User: The target is an SRPBCC domain-containing protein from an unclassified Amycolatopsis.

Target sequence: MPYPEAEVWDFLVSRDGVAIWLGPGVELPREPGAEYETENGTVGEIRSFVAGDRVRLTWRPQDWDHDSTVQVRLSGSGAKTTLRFHQEWLSGAEEREEQRAYWQDVTDRVVAALAER

Starting minibinder: MKLKEALKLAKNGQAVVVIDDSYGEDEGLHIKFTINLKKVDVDGDILNVYTENGKDKYTIDLTKDYDDEFPYINDEVEKIEYFSGVLFIYLKEQ

The two are predicted to dock like this:
């Protein structure tokens, strides 16, 4: 996406950005071991937080019977950024396809929000 | 090959990482799905897996077409790499 890493990072950890990728009604905790719950029932725990670089957390939507681990990282050069989602322990091919669509939609919405700022 | 055949290539005590990579066309998005198998022991068609997260050990029967905790078994493999004692298995994008 055509935005610097610092700008994308500041948005992703803001309340508006977090509402897009993690879920609504939550502020992203910064401390490892801190728990969260979104308004739409996603629960998890922060595993690591490296400002300007990455956040890693457990992630289980309300209708799931298992946890996953999600890591959000940024990479890029100059005025361009790649948003990197790494997700562990999905339950199979169907869930991988659903999550692929989810992270694509998240990315599209992040780009749209940054374009309005 | 299928992921179940690729898993038989693991040496006893070897860590295995199964990877499904996806990329956006404009390079704005990279998605990676993984299963990290901390330590595996292969005995014929039985894979014993030792994990870091909550479940110390479980057993995968590679003769089954589906496992509730490891339903990737029949996914197609794109490539396999050995790096630093780890077996990396990359799945074909669906």
């Amino acid at each position: 996406m055509p935005y610097p890493e610092a700008e994308v990072w500041d948005f992703l950890v803001s309340r508006d950005g977090v509402a897009i990728w993690l879920g609504p009604g939550v502020e992203l905790p910064r401390e490892p071991g801190a728990e969260y719950e979104t308004e739409n029932g996603t629960v998890g725990e922060i595993r690591s937080f490296v400002a300007g670089d990455r956040v890693r957390l457990t992630w289980r939507p309300q209708d799931w019977d298992h946890d996953s681990t999600v890591q959000v990282r940024l990479s890029g050069s100059g005025a361009k950024t790649t948003l990197r989602f790494h997700q562990e322990w999905l339950s199979g091919a169907e869930e991988r396809e659903e999550q692929r669509a989810y992270w694509q939609d998240v990315t599209d919405r992040v780009v749209a929000a940054l374009a309005e700022r | 090959m299928k992921l179940k055949e690729a898993l038989k290539l693991a040496k006893n005590g070897q860590a295995v990482v199964v990877i499904d990579d996806s990329y956006g066309e404009d390079e704005g998005l990279h998605i990676k799905f993984t299963i990290n198998l901390k330590k595996v022991d292969v005995d014929g068609d039985i894979l014993n897996v030792y994990t870091e997260n909550g479940k110390d050990k479980y057993t995968i029967d590679l003769t089954k077409d589906y496992d509730d905790e490891f339903p990737y078994i029949n996914d197609e493999v794109e490539k396999i790499e050995y790096f630093s004692g780890v077996l990396f298995i990359y799945l074909k994008e669906q």

All structures and effects on binding discussed here are computed predictions, not measurements.

The first step is F33V. The binder's Phe33, on its second strand, packs against the target's Gln87, Leu90, Arg96, Gln99, Arg100 and Trp103. Does the variant gain or lose affinity?

Expert: It is predicted to lose a great deal, and no reliable complex emerges. Valine is probably too small to fill the ring's place.

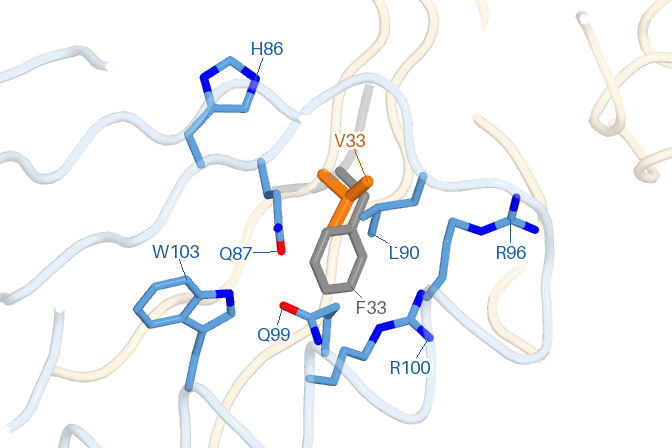
F33V near the target's Leu90, Arg96, Arg100 and Trp103, with the old side chain gray, the new one orange and target residues blue. In every panel, a dashed line is a polar contact in that particular model; only those that persist from model to model count as bonds in the text.

User: The binder's Lys32 pairs its backbone with the target's Phe85 and Gln87 and rests on His86. With K32N, would the complex be more or less stable?

Expert: Less stable, as modelled. Asn32 keeps those contacts and adds a hydrogen bond to His86, but the binder's Leu37 and Thr51 leave the target's Trp89. Asparagine's poor fit to strands may contribute.

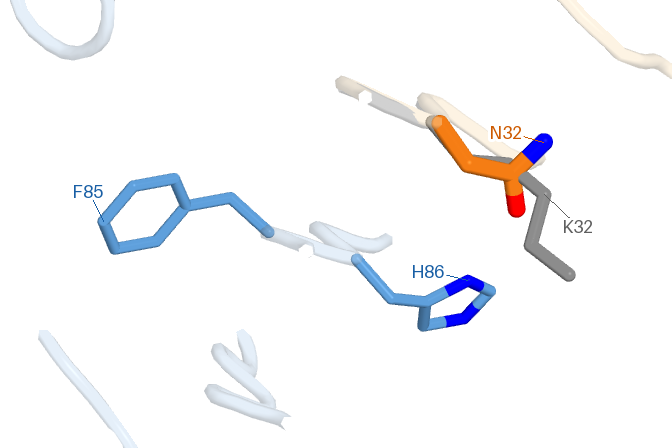
K32N beside the target's Phe85 and His86.

User: The binder's Ile31, on the same strand, packs against the target's Arg100 and Trp103. Would I31S strengthen binding?

Expert: No, it is expected to weaken sharply, with no dependable docking. Small, polar serine presumably cannot cover this hydrophobic patch.

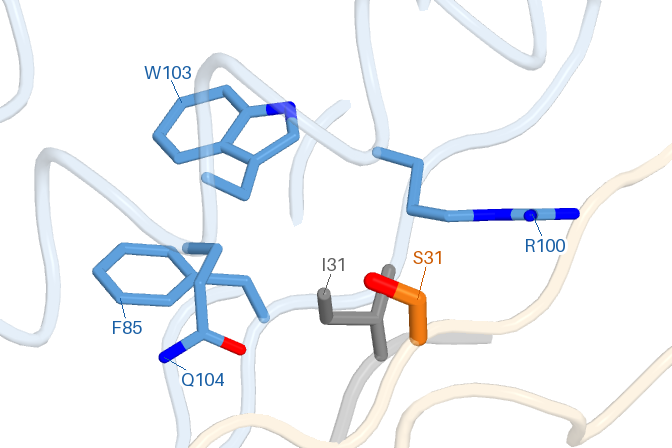
I31S near the target's Arg100 and Trp103.

User: Glu27, in a binder loop, makes a backbone hydrogen bond to the target's Thr82. Does E27D gain or lose affinity?

Expert: It gains predicted affinity and becomes the best design so far. Asp27 keeps that bond and forms a salt bridge with the target's Lys80, perhaps because the shorter side chain places its charge better. Elsewhere, the binder's Ile19 replaces Asp20 against the target's Arg96, and binder Leu29 reaches target Trp103.

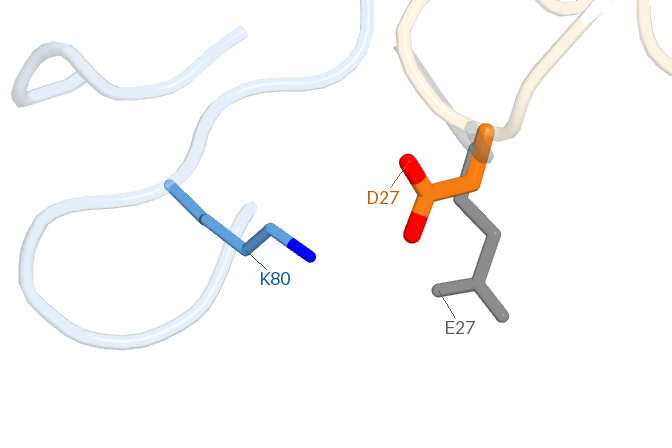
E27D beside the target's Lys80.

User: The binder's Thr34 packs on and hydrogen-bonds to the target's His86, and pairs its backbone with Gln87 and Trp89. Would adding T34S make the complex more or less stable?

Expert: Much less stable, by prediction. Ser34 keeps the same contacts, though the binder's Ile19 and Leu29 lose their new packing. Threonine's branched side chain may hold the strand in shape better.

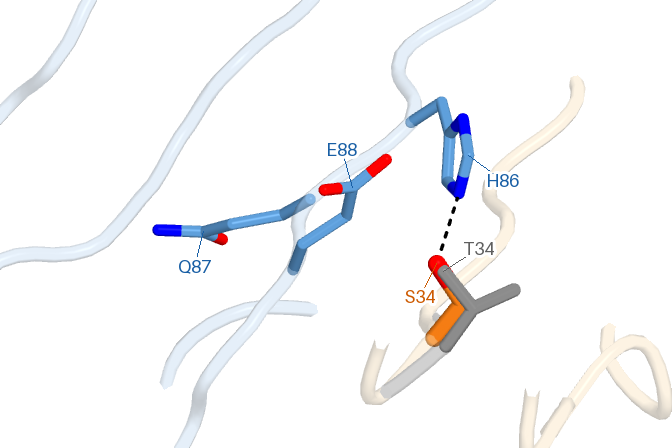
T34S with the target's His86, Gln87 and Glu88.

User: Asp20, on the binder's first strand, forms a salt bridge with the target's Arg100. Would D20N bind more strongly?

Expert: No, computed binding weakens. Asn20 finds no lasting partner, which suggests that the negative charge matters beside this arginine.

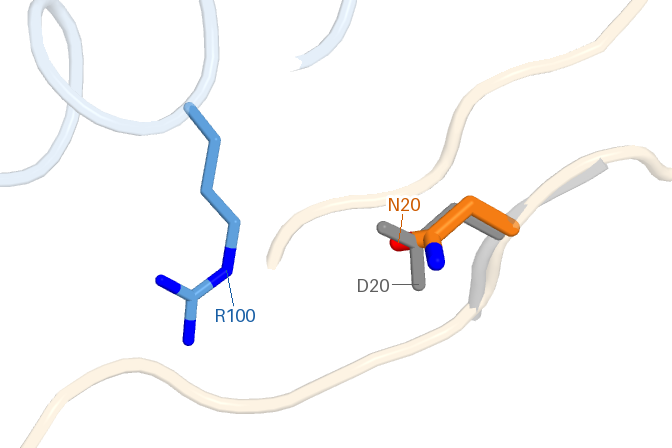
D20N near the target's Arg100.

User: Next is K32N on the design carrying Asp27, where the binder's Lys32 still pairs with the target's Phe85 and Gln87 and touches His86. Does affinity rise or fall?

Expert: It falls steeply in the prediction. Asn32 retains those contacts, but the binder shifts and its Asp27 loses the bond to the target's Thr82. In both backgrounds, lysine seems to support the paired strand better.

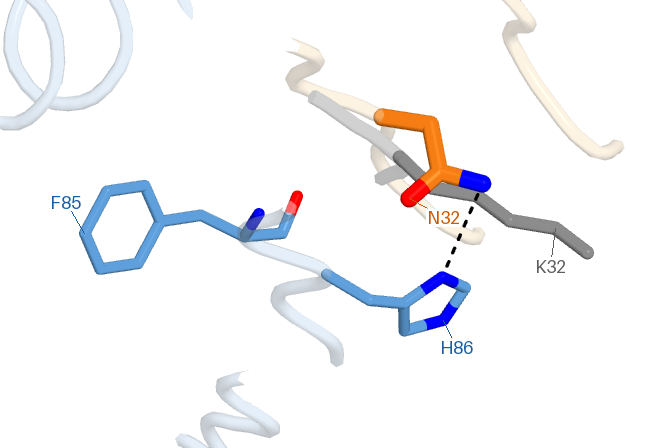
K32N in the Asp27 design, with the target's Phe85 and His86.

User: Tyr72, in a binder loop, hydrogen-bonds to the target's Arg96 and the backbone of Leu90 and Gly92, and packs on Gly92. Would Y72F make the complex more or less stable?

Expert: More stable, as modelled, so the best design so far now carries E27D/Y72F. Phe72 gives up the hydrogen bonds and packs on Leu90 and Gly92, while the binder's Pro71 settles against the target's Trp89 and Ser91. Close nonpolar packing apparently suits this target loop better than a hydroxyl does.

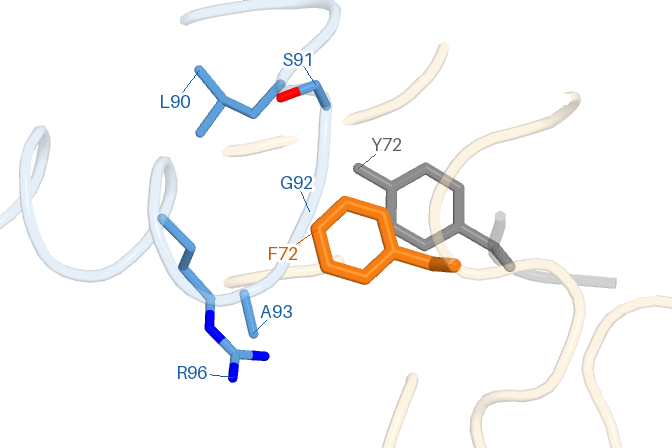
Y72F with the target's Leu90, Ser91, Gly92 and Arg96.

User: Back at the binder's Ile31, which lies against the target's Arg100 and Trp103, would I31T strengthen binding?

Expert: No, predicted binding is far weaker. Thr31 touches only Trp103, and the binder moves, separating its Thr34 from the target's His86. Threonine keeps the branching but probably offers too little hydrophobic surface.

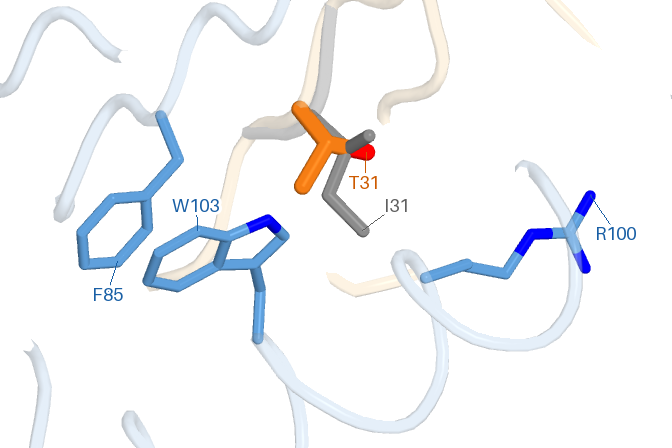
I31T near the target's Phe85, Arg100 and Trp103.

User: Asn53, in a binder loop, packs on the target's Ser68 and Trp89 and hydrogen-bonds to Thr69. Does N53F gain or lose affinity?

Expert: It loses heavily, as computed. Phe53 touches the target's His66 and Trp89 but has no bond to Thr69, and the binder's Tyr58 and Pro71 come off Trp89. The bulky ring may crowd that cluster.

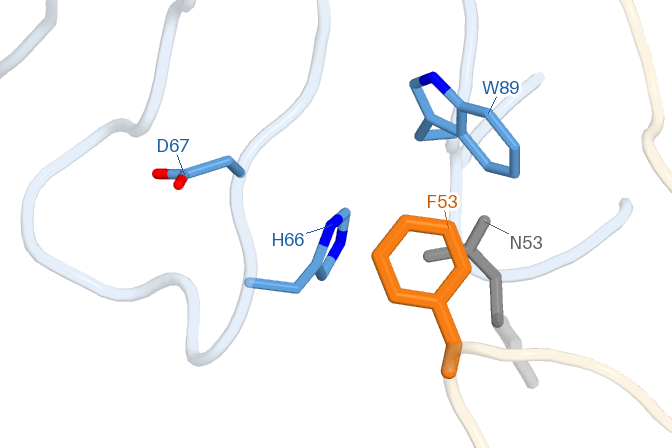
N53F with the target's His66, Asp67 and Trp89, the old binder laid onto the new pose.

User: The binder's nearby Thr51 also packs on the target's Trp89. With T51N, is the complex more or less stable?

Expert: It is predicted to be far less stable. Asn51 makes no consistent contact, and the binder's Tyr58 and Pro71 again leave Trp89. Threonine's methyl group likely suits the indole ring better than an amide does.

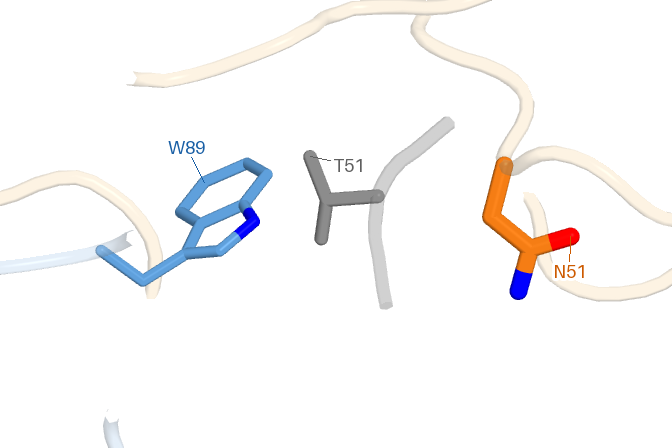
T51N near the target's Trp89.

User: Ile19, on the binder's first strand, packs on the target's Arg96. Would I19N make binding stronger?

Expert: No, it is expected to become much weaker. Asn19 still touches Arg96, so the contacts do not explain the drop. A polar residue here might disturb the binder's own packing.

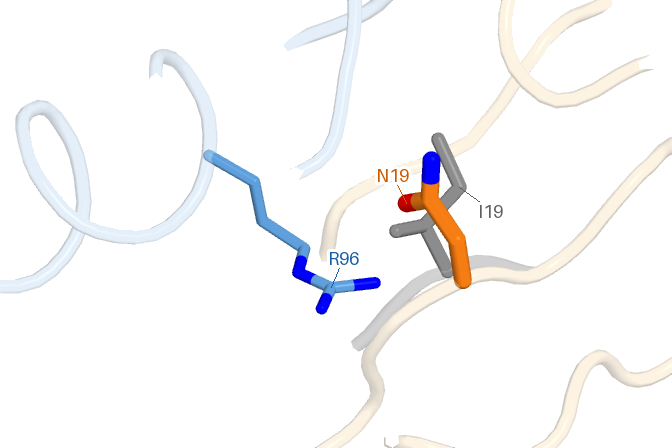
I19N beside the target's Arg96.

User: The binder's Phe33 still sits among the target's Gln87, Leu90, Arg96, Gln99, Arg100 and Trp103. Does F33H gain or lose affinity?

Expert: Predicted affinity drops greatly, and the binder has no convincing placement. Histidine supplies a ring, but probably one too small and polar for this pocket.

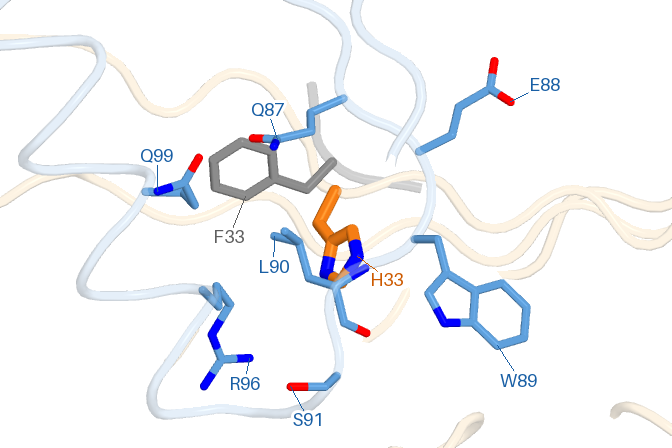
F33H laid onto the earlier design's pose, near the target's Gln87, Leu90, Arg96 and Gln99.

User: The binder's His30 pairs its backbone with the target's Leu83 and Phe85, and both packs on and hydrogen-bonds to Arg84. Would H30E make the complex more or less stable?

Expert: Much less stable in the model. Glu30 keeps the pairing, touches the target's Thr82 and forms a salt bridge with Arg84. However, the binder's Phe33 loses the target's Trp103, and binder Pro71 loses target Trp89 and Ser91. The charge pair apparently cannot make up for that packing.

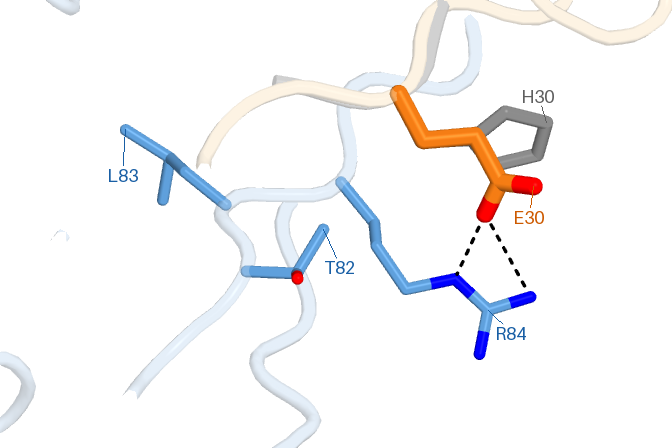
H30E with the target's Thr82, Leu83 and Arg84.

User: Would F33W, in the pocket where the binder's Phe33 meets the target's Leu90, Arg100 and Trp103, strengthen binding?

Expert: No, predicted binding is far weaker, with no trustworthy complex. The larger ring system probably does not fit.

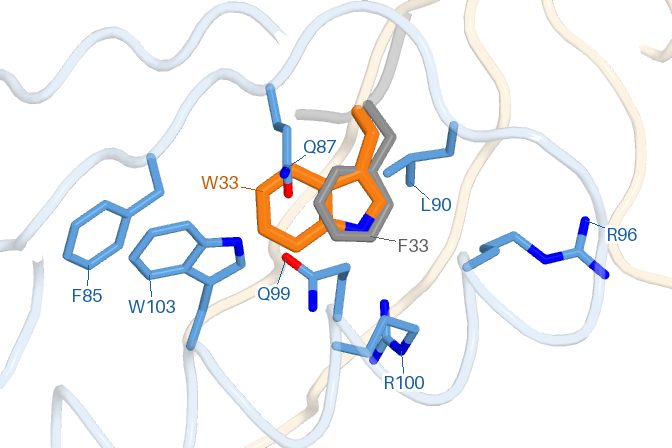
F33W laid onto the earlier design's pose, near the target's Leu90, Arg96, Arg100 and Trp103.

User: Leu29, on the binder's second strand, packs on the target's Phe85, Trp103, Gln104 and Thr107. Does L29Y gain or lose affinity?

Expert: It is computed to lose a great deal, and no clear binding arrangement remains. Tyrosine may be too long and rigid for this space between the target's strand and helix.

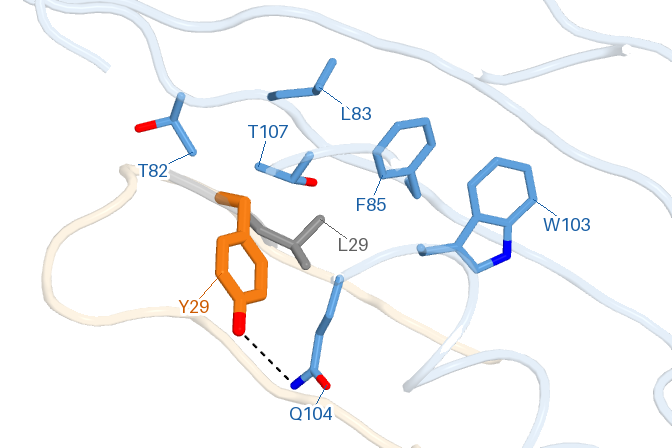
L29Y with the target's Phe85, Trp103, Gln104 and Thr107.

User: The binder's Phe33 has the target's Arg96 and Arg100 among its packing partners. With F33R, would the complex be more or less stable?

Expert: Far less stable by prediction, and its docking is uncertain. Arginine would bring positive charge beside those arginines and remove a ring that seems closely matched to the pocket.

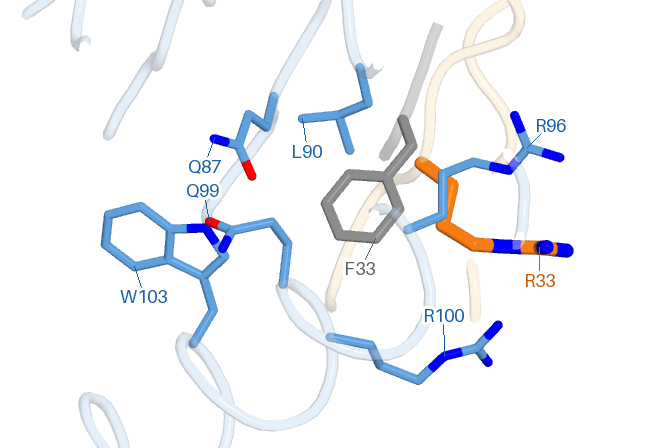
F33R near the target's Leu90, Arg96, Arg100 and Trp103.

User: Glu52, in a binder loop, has no persistent contact with the target. Would E52D strengthen binding?

Expert: No, predicted binding stays about the same, so the replacement is not kept. Asp52 lies near the target's like-charged Glu88, while the binder's Leu37 and Phe72 gain packing on the target's Trp89 and Ser91, respectively. These effects may be minor or may cancel.

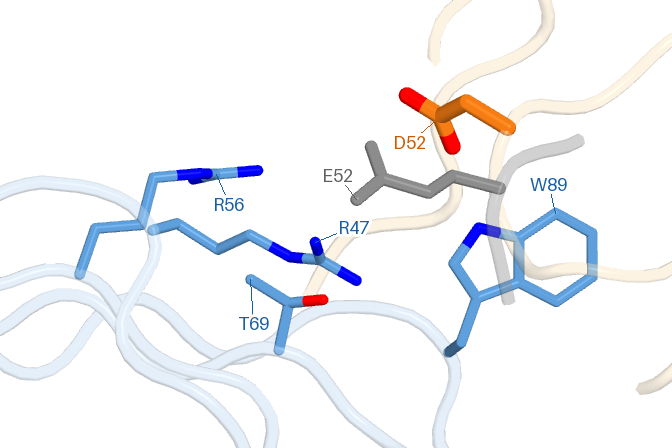
E52D with the target's Arg47, Arg56, Thr69 and Trp89.

User: Does I31M, where the binder's Ile31 packs on the target's Arg100 and Trp103, gain or lose affinity?

Expert: It is predicted to lose much of its affinity. Met31 touches both residues, but the binder shifts, breaking its Asp20 salt bridge to Arg100 and its Thr34 contacts with the target's His86. Together with serine and threonine, this suggests that the site needs isoleucine's shape as well as its hydrophobicity.

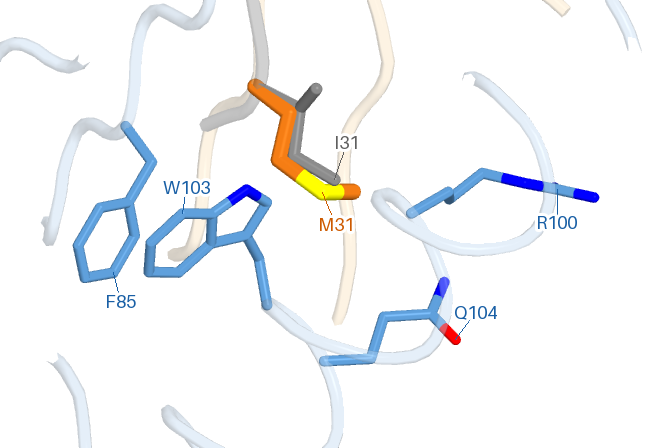
I31M near the target's Phe85, Arg100 and Trp103.

User: Which design is best overall, and what does this target want from a binder?

Expert: The best is E27D/Y72F, predicted to bind far better than the starting design.

Final sequence: MKLKEALKLAKNGQAVVVIDDSYGEDDGLHIKFTINLKKVDVDGDILNVYTENGKDKYTIDLTKDYDDEFPFINDEVEKIEYFSGVLFIYLKEQ

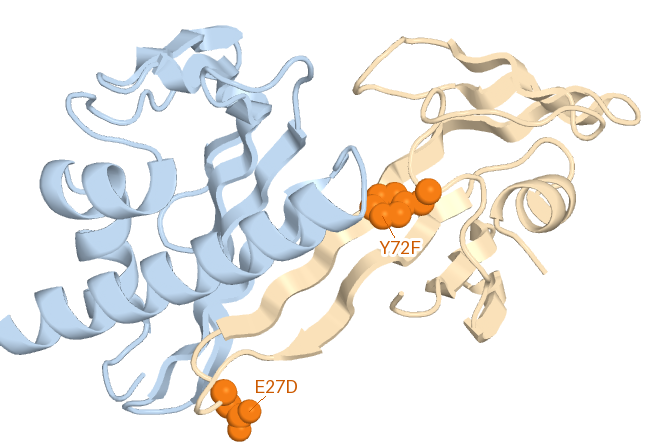
The whole final complex, with the target pale blue, the binder pale orange and the side chains that differ from the start as orange spheres.

The predictions favor a binder strand that pairs with the target's backbone from Leu83 to Trp89. On one face, the binder's Leu29, Ile31 and Phe33 supply closely fitted hydrophobic side chains around the target's Trp103. On the other, binder His30, Lys32 and Thr34 lie against target Arg84 and His86, and each is preferred to the replacement tried.

Around that strand, they favor binder Ile19 against target Arg96, a negative charge at binder position 20 for target Arg100, and compact Thr51 and Asn53 on the binder beside target Trp89. Binder position 72 does better with phenylalanine against the target's Leu90 and Gly92. Position 27 does better with aspartate, although its salt bridge to target Lys80 is not evident in the final complex.

They argue against changing the size, shape or polarity of the central hydrophobic side chains, crowding the target's Trp89, or trading packing for an extra hydrogen bond or salt bridge.